# Tuning a minibinder against a MarR-type protein

The target is an HTH MarR-type domain-containing protein from Streptomycetaceae: MNTPVDRSGQHRILSTTASPAVQTAGPGGIFGRLMSITQAHQEVLISLCAQYGLRSCDVDVLALLRRCAEGEGMSPSRLARGVNLTSGGITARIDRLERAGLVVRCQEPRDRRALRVLLTEEGRAMADRLAAETARVQRAALQYVPNQRLRVLDDLLGDLERGIQASQARMGRRA

The starting design is a 64-residue minibinder: METVEELFEEAIRLAEASDNPRLRSIVYRNLRIISERYESGERDDDDTARQLRILIVYAERLDN

A model of the two together, with the target as the first chain:
Amino acid sequence: MNTPVDRSGQHRILSTTASPAVQTAGPGGIFGRLMSITQAHQEVLISLCAQYGLRSCDVDVLALLRRCAEGEGMSPSRLARGVNLTSGGITARIDRLERAGLVVRCQEPRDRRALRVLLTEEGRAMADRLAAETARVQRAALQYVPNQRLRVLDDLLGDLERGIQASQARMGRRA
Amino acid sequence: METVEELFEEAIRLAEASDNPRLRSIVYRNLRIISERYESGERDDDDTARQLRILIVYAERLDN
């Protein structure tokens, strides 16, 4: 039963015109690889944060605050936007961090009803330690890529990001 | 309270007046870090005072 015309004839012609190196769509393509890399990195981050009794989502708040100028802090609404959460979701994270002594809510100087969230010195130290450990793990993974190729990779990822943003804009206009 | 030493004393007073051992522990852990960075020269008087005021707000807010 087999055989003289195997599965290759018709399907193969179509396959050769859609070279995998050109398209690379689907689970085995570029986006599949990006998802795998992101997932593996997220698992490392979760493990690092757990060693300090922290959730990775709470550490995102610490990291964002650490990028502020000292003493500036951020309002809860700015934090929510910075980590892409609702106001309810950010409140729970701030509550956990405050109970742990890593952040504090302070009144805004010009609006006593408005609050901003600031790092304590322990919160600052924790953010720095986790950033350093994250950077160490990232450097270890990247050591297998020559610096020249890292620059090319970064450029290509920038191109891809612009393409995704353009697609989102077209979808938003039709929605 | 304006000097670094006065701010250190105020934070200690708040910690010792509190019935909350978790609050006391957090305040003393932060005071140790603040003191170490001040004495090493990593932080100047203004930076140290700012960090102490943040810690005082924390202690007052969570002790009610």

The binder's helix 2 faces an acidic target helix bearing Glu121 and Glu122. Its helix 3 lies along target Glu98, Gly101 and the strand residues Val104, Arg105, Cys106 and Leu118, with target Glu70 in a nearby loop.

Nothing here is measured; every structure and effect is a computed prediction. Each mutant edits the incumbent, the best binder so far.

## The rim at target Glu98

Problem: Is Glu2→Lys with Leu62→His an upgrade?

Solution: Yes, a predicted upgrade. Leu62, on helix 3, only rests against target Glu98, while histidine keeps that contact and adds a hydrogen bond. A polar ring plausibly suits a carboxylate better than a hydrocarbon does. Position 2 makes no lasting target contact, though its effect cannot be separated. Both edits carry forward.

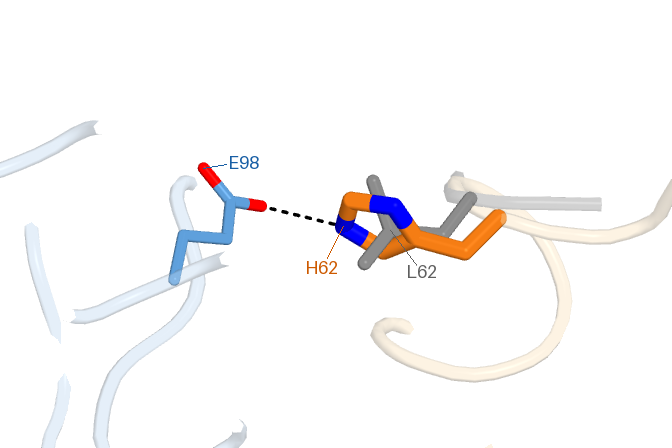
Leu62→His beside target Glu98, with the old side chain gray, the new one orange and target residues blue. Each close-up shows one of several predicted models, with close polar atoms joined by dashes; only those that persist from model to model count as bonds in the text.

## Helix 2 and the acidic patch

Problem: How does a mutant with Arg22→Leu, Arg29→Gln and Asn30→Lys compare with the incumbent?

Solution: It probably underperforms by far, and has no reliable pose. Arg22 only grazes the target, but Arg29 forms a salt bridge with target Glu122. Asn30 hydrogen-bonds to that residue and to the target backbone at Glu121 and Glu122. Glutamine lacks the charge, and lysine is probably too long to replace the short amide.

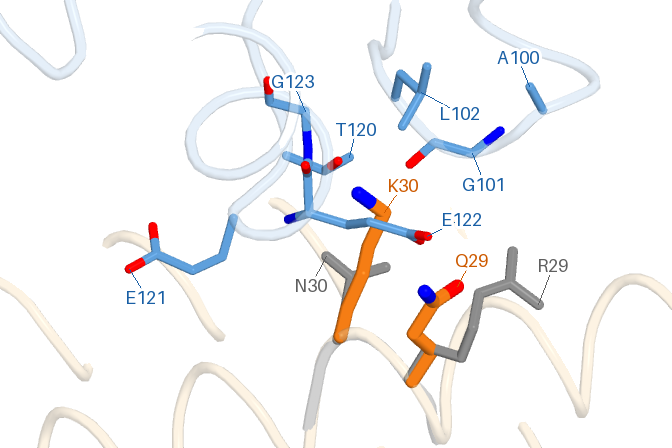
Asn30→Lys and Arg29→Gln overlaid on the incumbent's pose, near target Glu121 and Glu122.

Problem: True or false: would Arg29→Gln, Glu36→Ile and Tyr58→Leu together favor binding?

Solution: False; they are predicted to disfavor it strongly, leaving the pose uncertain. Glu36 has no stable target partner. Tyr58, however, hydrogen-bonds to the backbone of target Glu98 and lies against Glu98, Gly101 and Val104. Changing it along with Arg29 may loosen both helices at once.

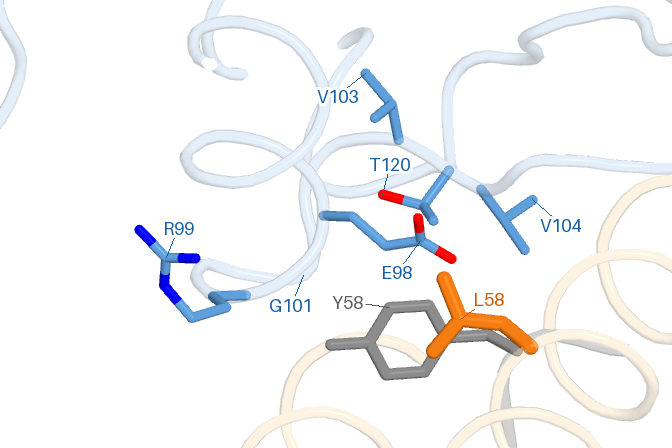
Tyr58→Leu overlaid on the incumbent's pose, near target Glu98, Gly101 and Val104.

Problem: If the incumbent acquires Arg29→Lys and Ile33→Val, which way does binding move?

Solution: Sharply downward, most likely, with no dependable pose. Lysine keeps the charge facing target Glu122 but lacks arginine's forked hydrogen-bonding tip. Valine is one carbon short of Ile33, which leans on target Glu121 and Glu122. Even conservative edits may spoil a close fit.

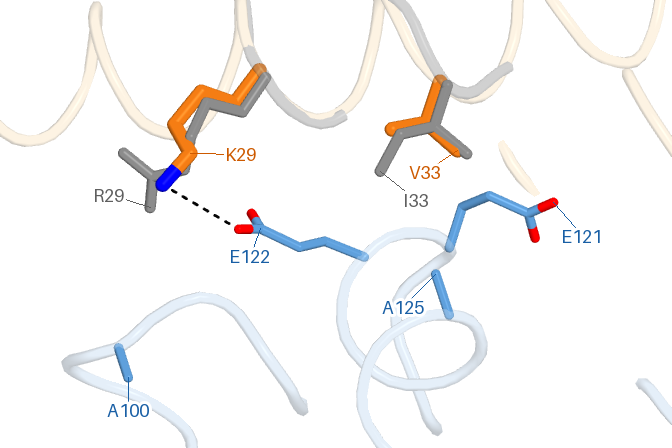
Ile33→Val and Arg29→Lys near target Glu121 and Glu122.

## Helix 3 and the binder's charged residues

Problem: Is the combination Ala49→Lys, Glu60→Arg and His62→Gln an upgrade?

Solution: No, a large predicted downgrade without a settled pose. Only His62 touches the target, through its bond and packing with Glu98. Losing that ring could matter, as could the added positive charge on helix 3.

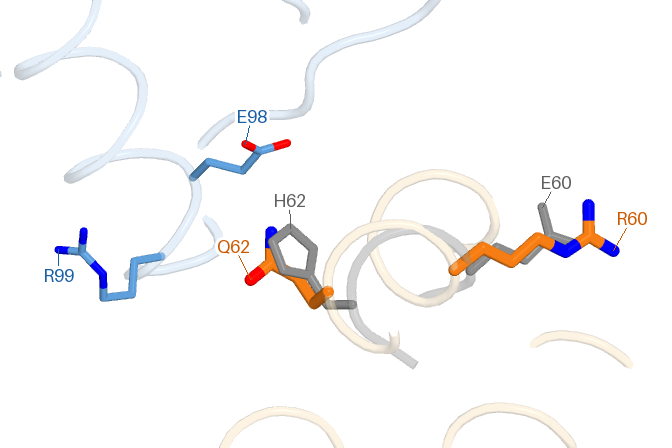
His62→Gln and Glu60→Arg with target Glu98 and Arg99.

Problem: How do Arg37→Met and Val57→Thr affect the binder?

Solution: The mutant probably falls far below the incumbent, and its placement is uncertain. Methionine cannot make Arg37's salt bridge to target Glu121, which may outweigh removing a positive charge near target Arg124. Threonine also puts a hydroxyl where Val57 meets target Cys106.

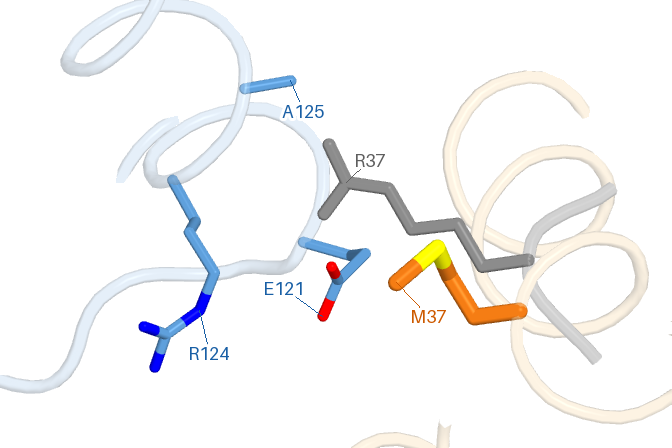
Arg37→Met near target Glu121, Arg124 and Ala125.

Problem: True or false: would Asp19→Gly, Ala49→Lys and Glu60→Arg favor binding?

Solution: False; predicted binding is far worse, with no trustworthy pose. None of these positions steadily touches the target, so contacts offer no explanation. His62 is intact here, which casts suspicion on the two edits shared with the earlier helix 3 mutant, Ala49→Lys and Glu60→Arg.

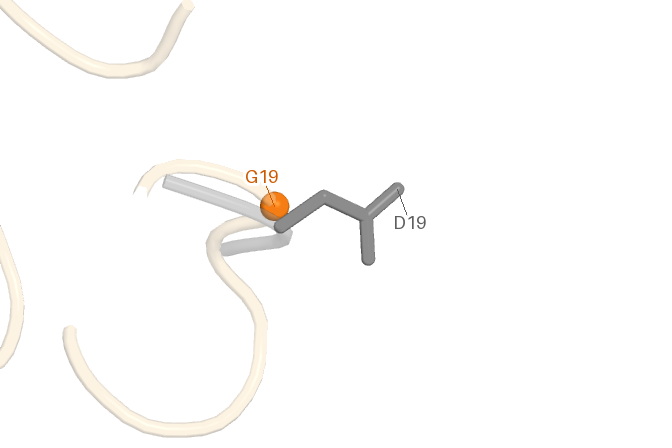
Asp19→Gly overlaid on the incumbent's pose, with no target residue close enough to draw.

Problem: Where does binding go with Arg37→Gln, Arg43→Met and Val57→Asn?

Solution: Most likely far downward, with the pose unresolved. Both arginines pair with target Glu121, and Arg43, from a binder loop, also reaches target Glu70. Neutral replacements cannot form these salt bridges, a plausible cause, although the contact with target Cys106 is edited too.

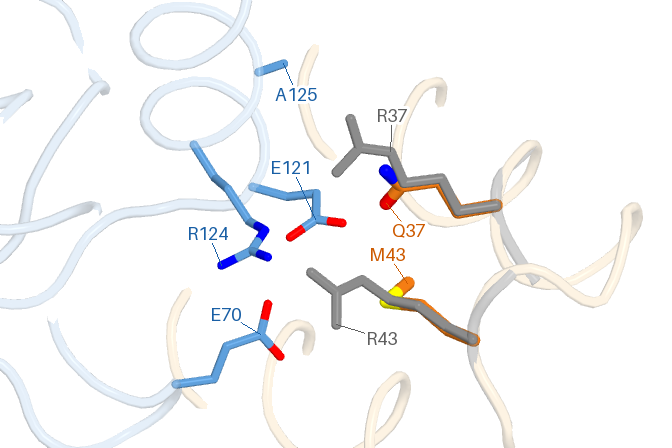
Arg43→Met and Arg37→Gln overlaid on the incumbent's pose, near target Glu70, Glu121 and Arg124.

Problem: Do Asn30→Leu, Arg43→Ile and Tyr58→Gly make an upgrade?

Solution: No, the prediction is a steep downgrade with no clear pose. The edits remove Asn30's hydrogen-bonding amide, Arg43's charge and Tyr58's entire side chain. Glycine also tends to destabilize helices, so several explanations compete.

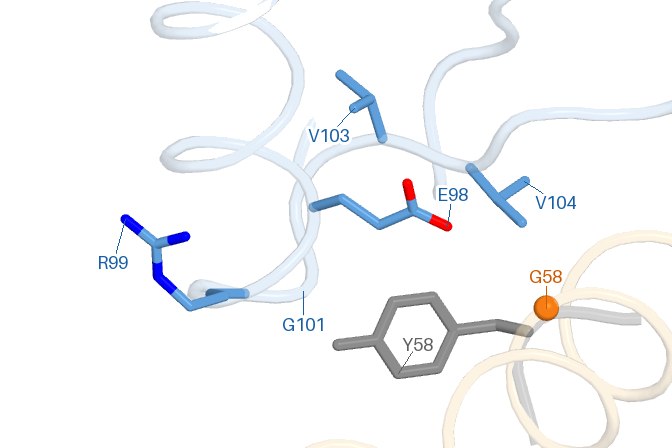
Tyr58→Gly overlaid on the incumbent's pose, near target Glu98, Gly101 and Val104.

## The target strand and the Gly101 patch

Problem: How does Ala49→Lys with Val57→His compare with the incumbent?

Solution: It probably outperforms it. Val57 touches only target Cys106, whereas histidine also reaches Val104 and hydrogen-bonds to the backbone of Arg105. Binder Ile54 gains contact with target Thr120. The polar ring seems suited to a strand's exposed backbone, though the edit is not tested alone. Lys49 stays clear of the target, and its tolerance here shifts the earlier suspicion toward Glu60→Arg. Both edits join the incumbent.

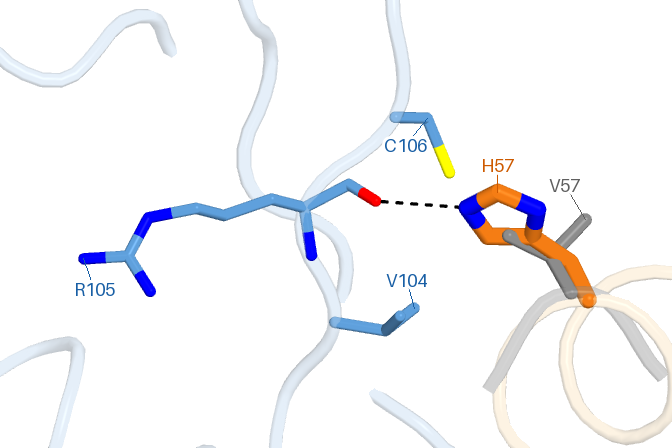
Val57→His against target Val104, Arg105 and Cys106.

Problem: True or false: would Tyr58→Phe and Asp63→Gly favor binding?

Solution: False; they are expected to disfavor it greatly, and no firm pose emerges. Phenylalanine lacks the hydroxyl for bonding to the backbone of target Glu98. Asp63 has no target partner, but glycine could loosen the end of helix 3.

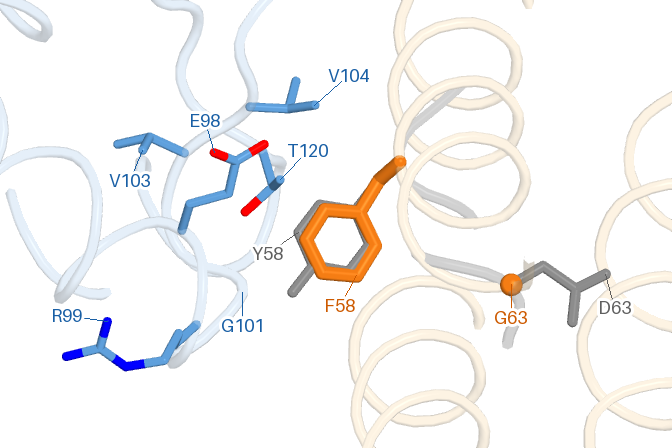
Tyr58→Phe near target Glu98, Gly101 and Val104.

Problem: If the incumbent takes on Asp46→Ala and Tyr58→Phe, which way does binding move?

Solution: Downward, most likely. Phe58 still lies against target Glu98, Gly101 and Val104, but the backbone hydrogen bond is gone. Position 46 is off the interface, so the missing hydroxyl is the simplest explanation.

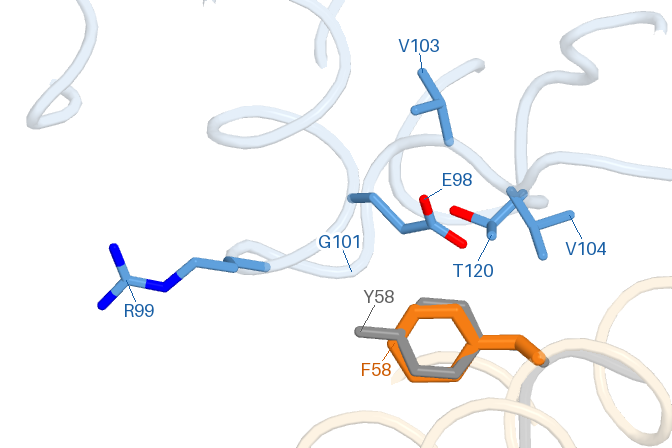
Tyr58→Phe beside target Glu98, Gly101 and Val104.

Problem: Is Asp44→Thr with Tyr58→Phe an upgrade?

Solution: No, a major predicted downgrade. Loop position 44 engages no target residue, and Phe58 again packs without the hydrogen bond. Binder Arg37 also stops packing against target Glu121, and His57 against target Val104, suggesting a looser fit along both helices.

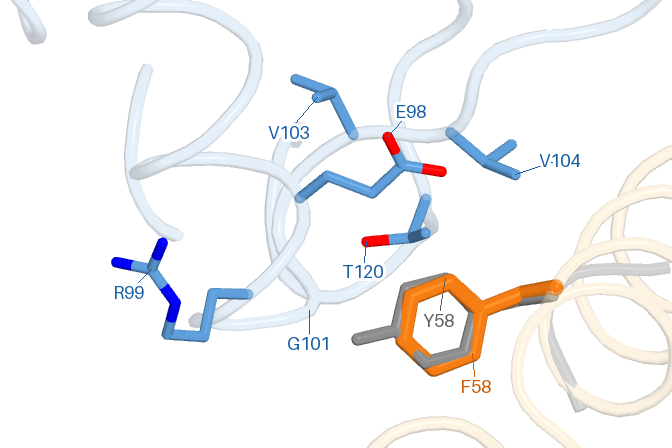
Tyr58→Phe with target Glu98, Gly101 and Val104.

Problem: How does a mutant carrying Asp45→Glu and Tyr58→Phe fare?

Solution: It probably trails the incumbent badly. Position 45 remains out of contact, and the bond to target Glu98's backbone is lost. Binder Asp47 no longer sits near the like-charged target Glu70, but any relief appears insufficient.

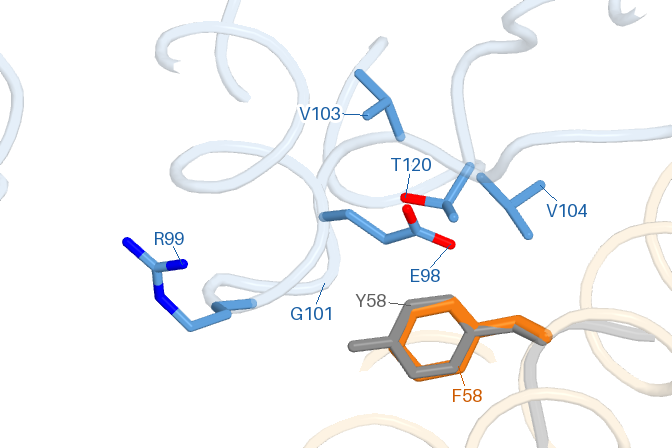
Tyr58→Phe amid target Glu98, Gly101 and Val104.

Problem: True or false: would Tyr58→Leu and His62→Asn favor binding?

Solution: False; modelled binding suffers greatly. Leu58 keeps target Gly101 and Val104 but loses Glu98, which the shorter Asn62 only brushes. Both residues' hydrogen bonds to Glu98 vanish, as does packing by binder Arg37 on target Glu121 and by His57 on target Val104. The smaller side chains seem unable to span this patch.

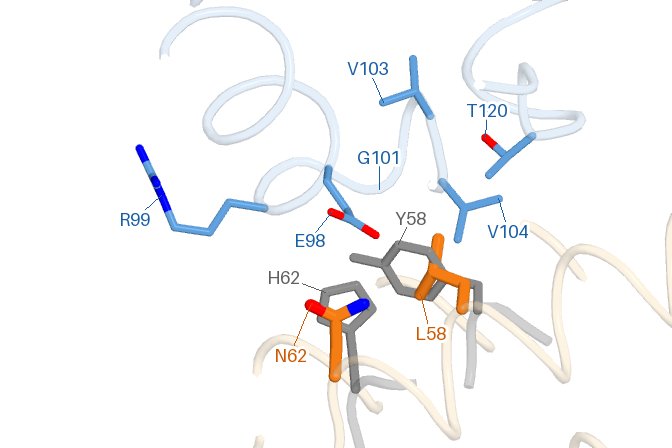
Tyr58→Leu and His62→Asn near target Glu98, Gly101 and Val104.

Problem: Which way does binding move with Asp45→Glu, Asp46→Ala and Tyr58→Phe?

Solution: Downward, in all likelihood. Phe58 packs but cannot hydrogen-bond, and binder Ile54 loses target Thr120. The drop is milder than with Asp45→Glu and Tyr58→Phe alone, so Ala46 may cushion it, although neither position 45 nor 46 has a target contact to show why.

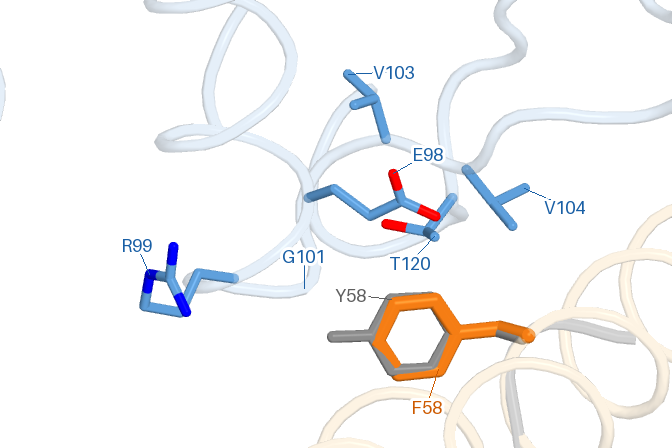
Tyr58→Phe facing target Glu98, Gly101 and Val104.

## The binder's loops and neighboring helices

Problem: Is Glu42→Asp with His57→Phe an upgrade?

Solution: No, a severe predicted downgrade that leaves the pose in doubt. Loop residue Glu42 has no steady target partner. Phenylalanine offers a ring but no nitrogen to reproduce His57's bond to the backbone of target Arg105, so bulk alone appears inadequate.

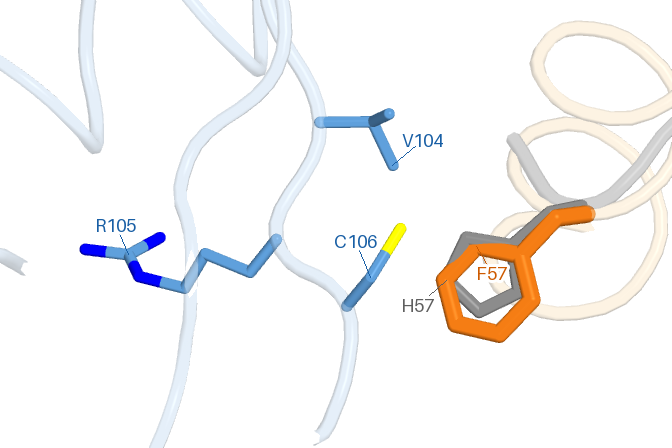
His57→Phe overlaid on the incumbent's pose, beside target Val104, Arg105 and Cys106.

Problem: How do Asn20→Ser, Ser25→Ala and Tyr58→Phe affect the binder?

Solution: The mutant probably underperforms by a wide margin. Positions 20 and 25 stay off the target. Phe58 once more forfeits the backbone bond to target Glu98, and binder His57 slips off target Val104. Every Phe58 mutant does worse despite differing companion edits, which points to the hydroxyl.

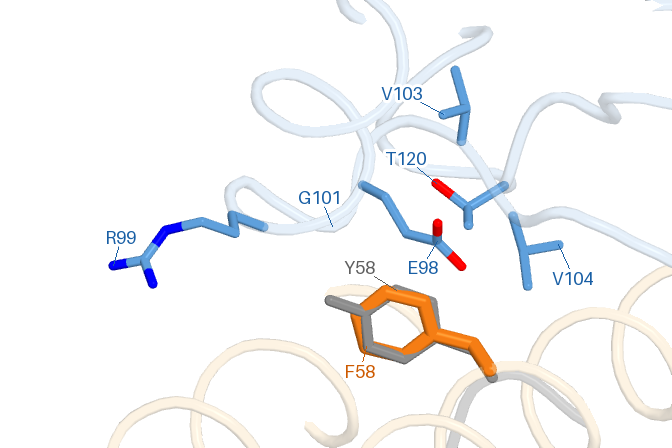
Tyr58→Phe next to target Glu98, Gly101 and Val104.

Problem: True or false: would Asp19→Ser, Ser25→Ala and Gln51→Ala favor binding?

Solution: True, by prediction. Gln51 on helix 3 presses against target Glu121, while alanine hardly reaches it, and binder Arg50 now packs against target Glu70. Positions 19 and 25 make no lasting target contact. The contacts do not clearly explain the gain; the two alanines may stabilize their helices. All three edits are kept.

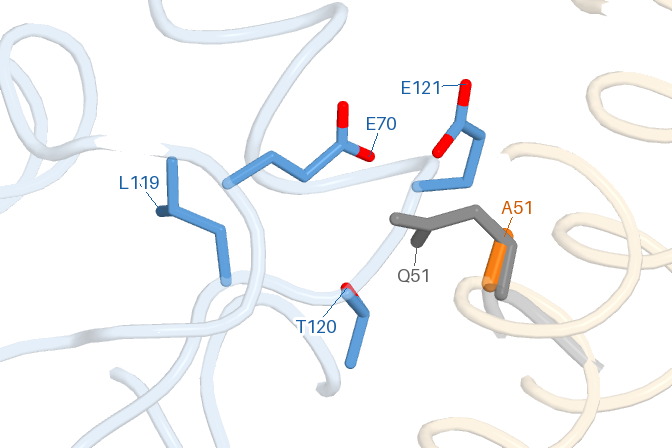
Gln51→Ala near target Glu70, Leu119, Thr120 and Glu121.

## What the target wants

The best design overall combines Glu2→Lys, Asp19→Ser, Ser25→Ala, Ala49→Lys, Gln51→Ala, Val57→His and Leu62→His. It has a confidently modelled interface and is predicted to be far better than the start.

Its sequence is: MKTVEELFEEAIRLAEASSNPRLRAIVYRNLRIISERYESGERDDDDTKRALRILIHYAERHDN

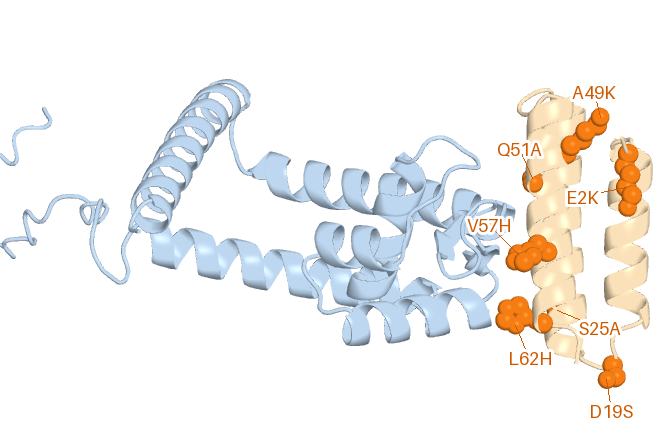
The final complex, with the target pale blue, the binder pale orange and side chains that differ from the start as orange spheres.

The predictions favor binder arginines at 29, 37 and 43 facing target Glu122, Glu121 and Glu70, with Asn30's short amide bonding to the backbone. Binder Ile26, Ile33, Ile34 and Ile54 supply nonpolar packing, while position 51 can be small.

On helix 3, they favor rings that both pack and hydrogen-bond: His57 at the target strand, and Tyr58 and His62 at target Glu98, where binder Arg61 adds a salt bridge. Tyr58 has the most repeated support, though no edit is tested singly.

They argue against neutralizing the arginines at 29, 37 and 43, shrinking the side chains that meet target Glu98, putting phenylalanine at 57 or 58 and, more tentatively, placing arginine at 60.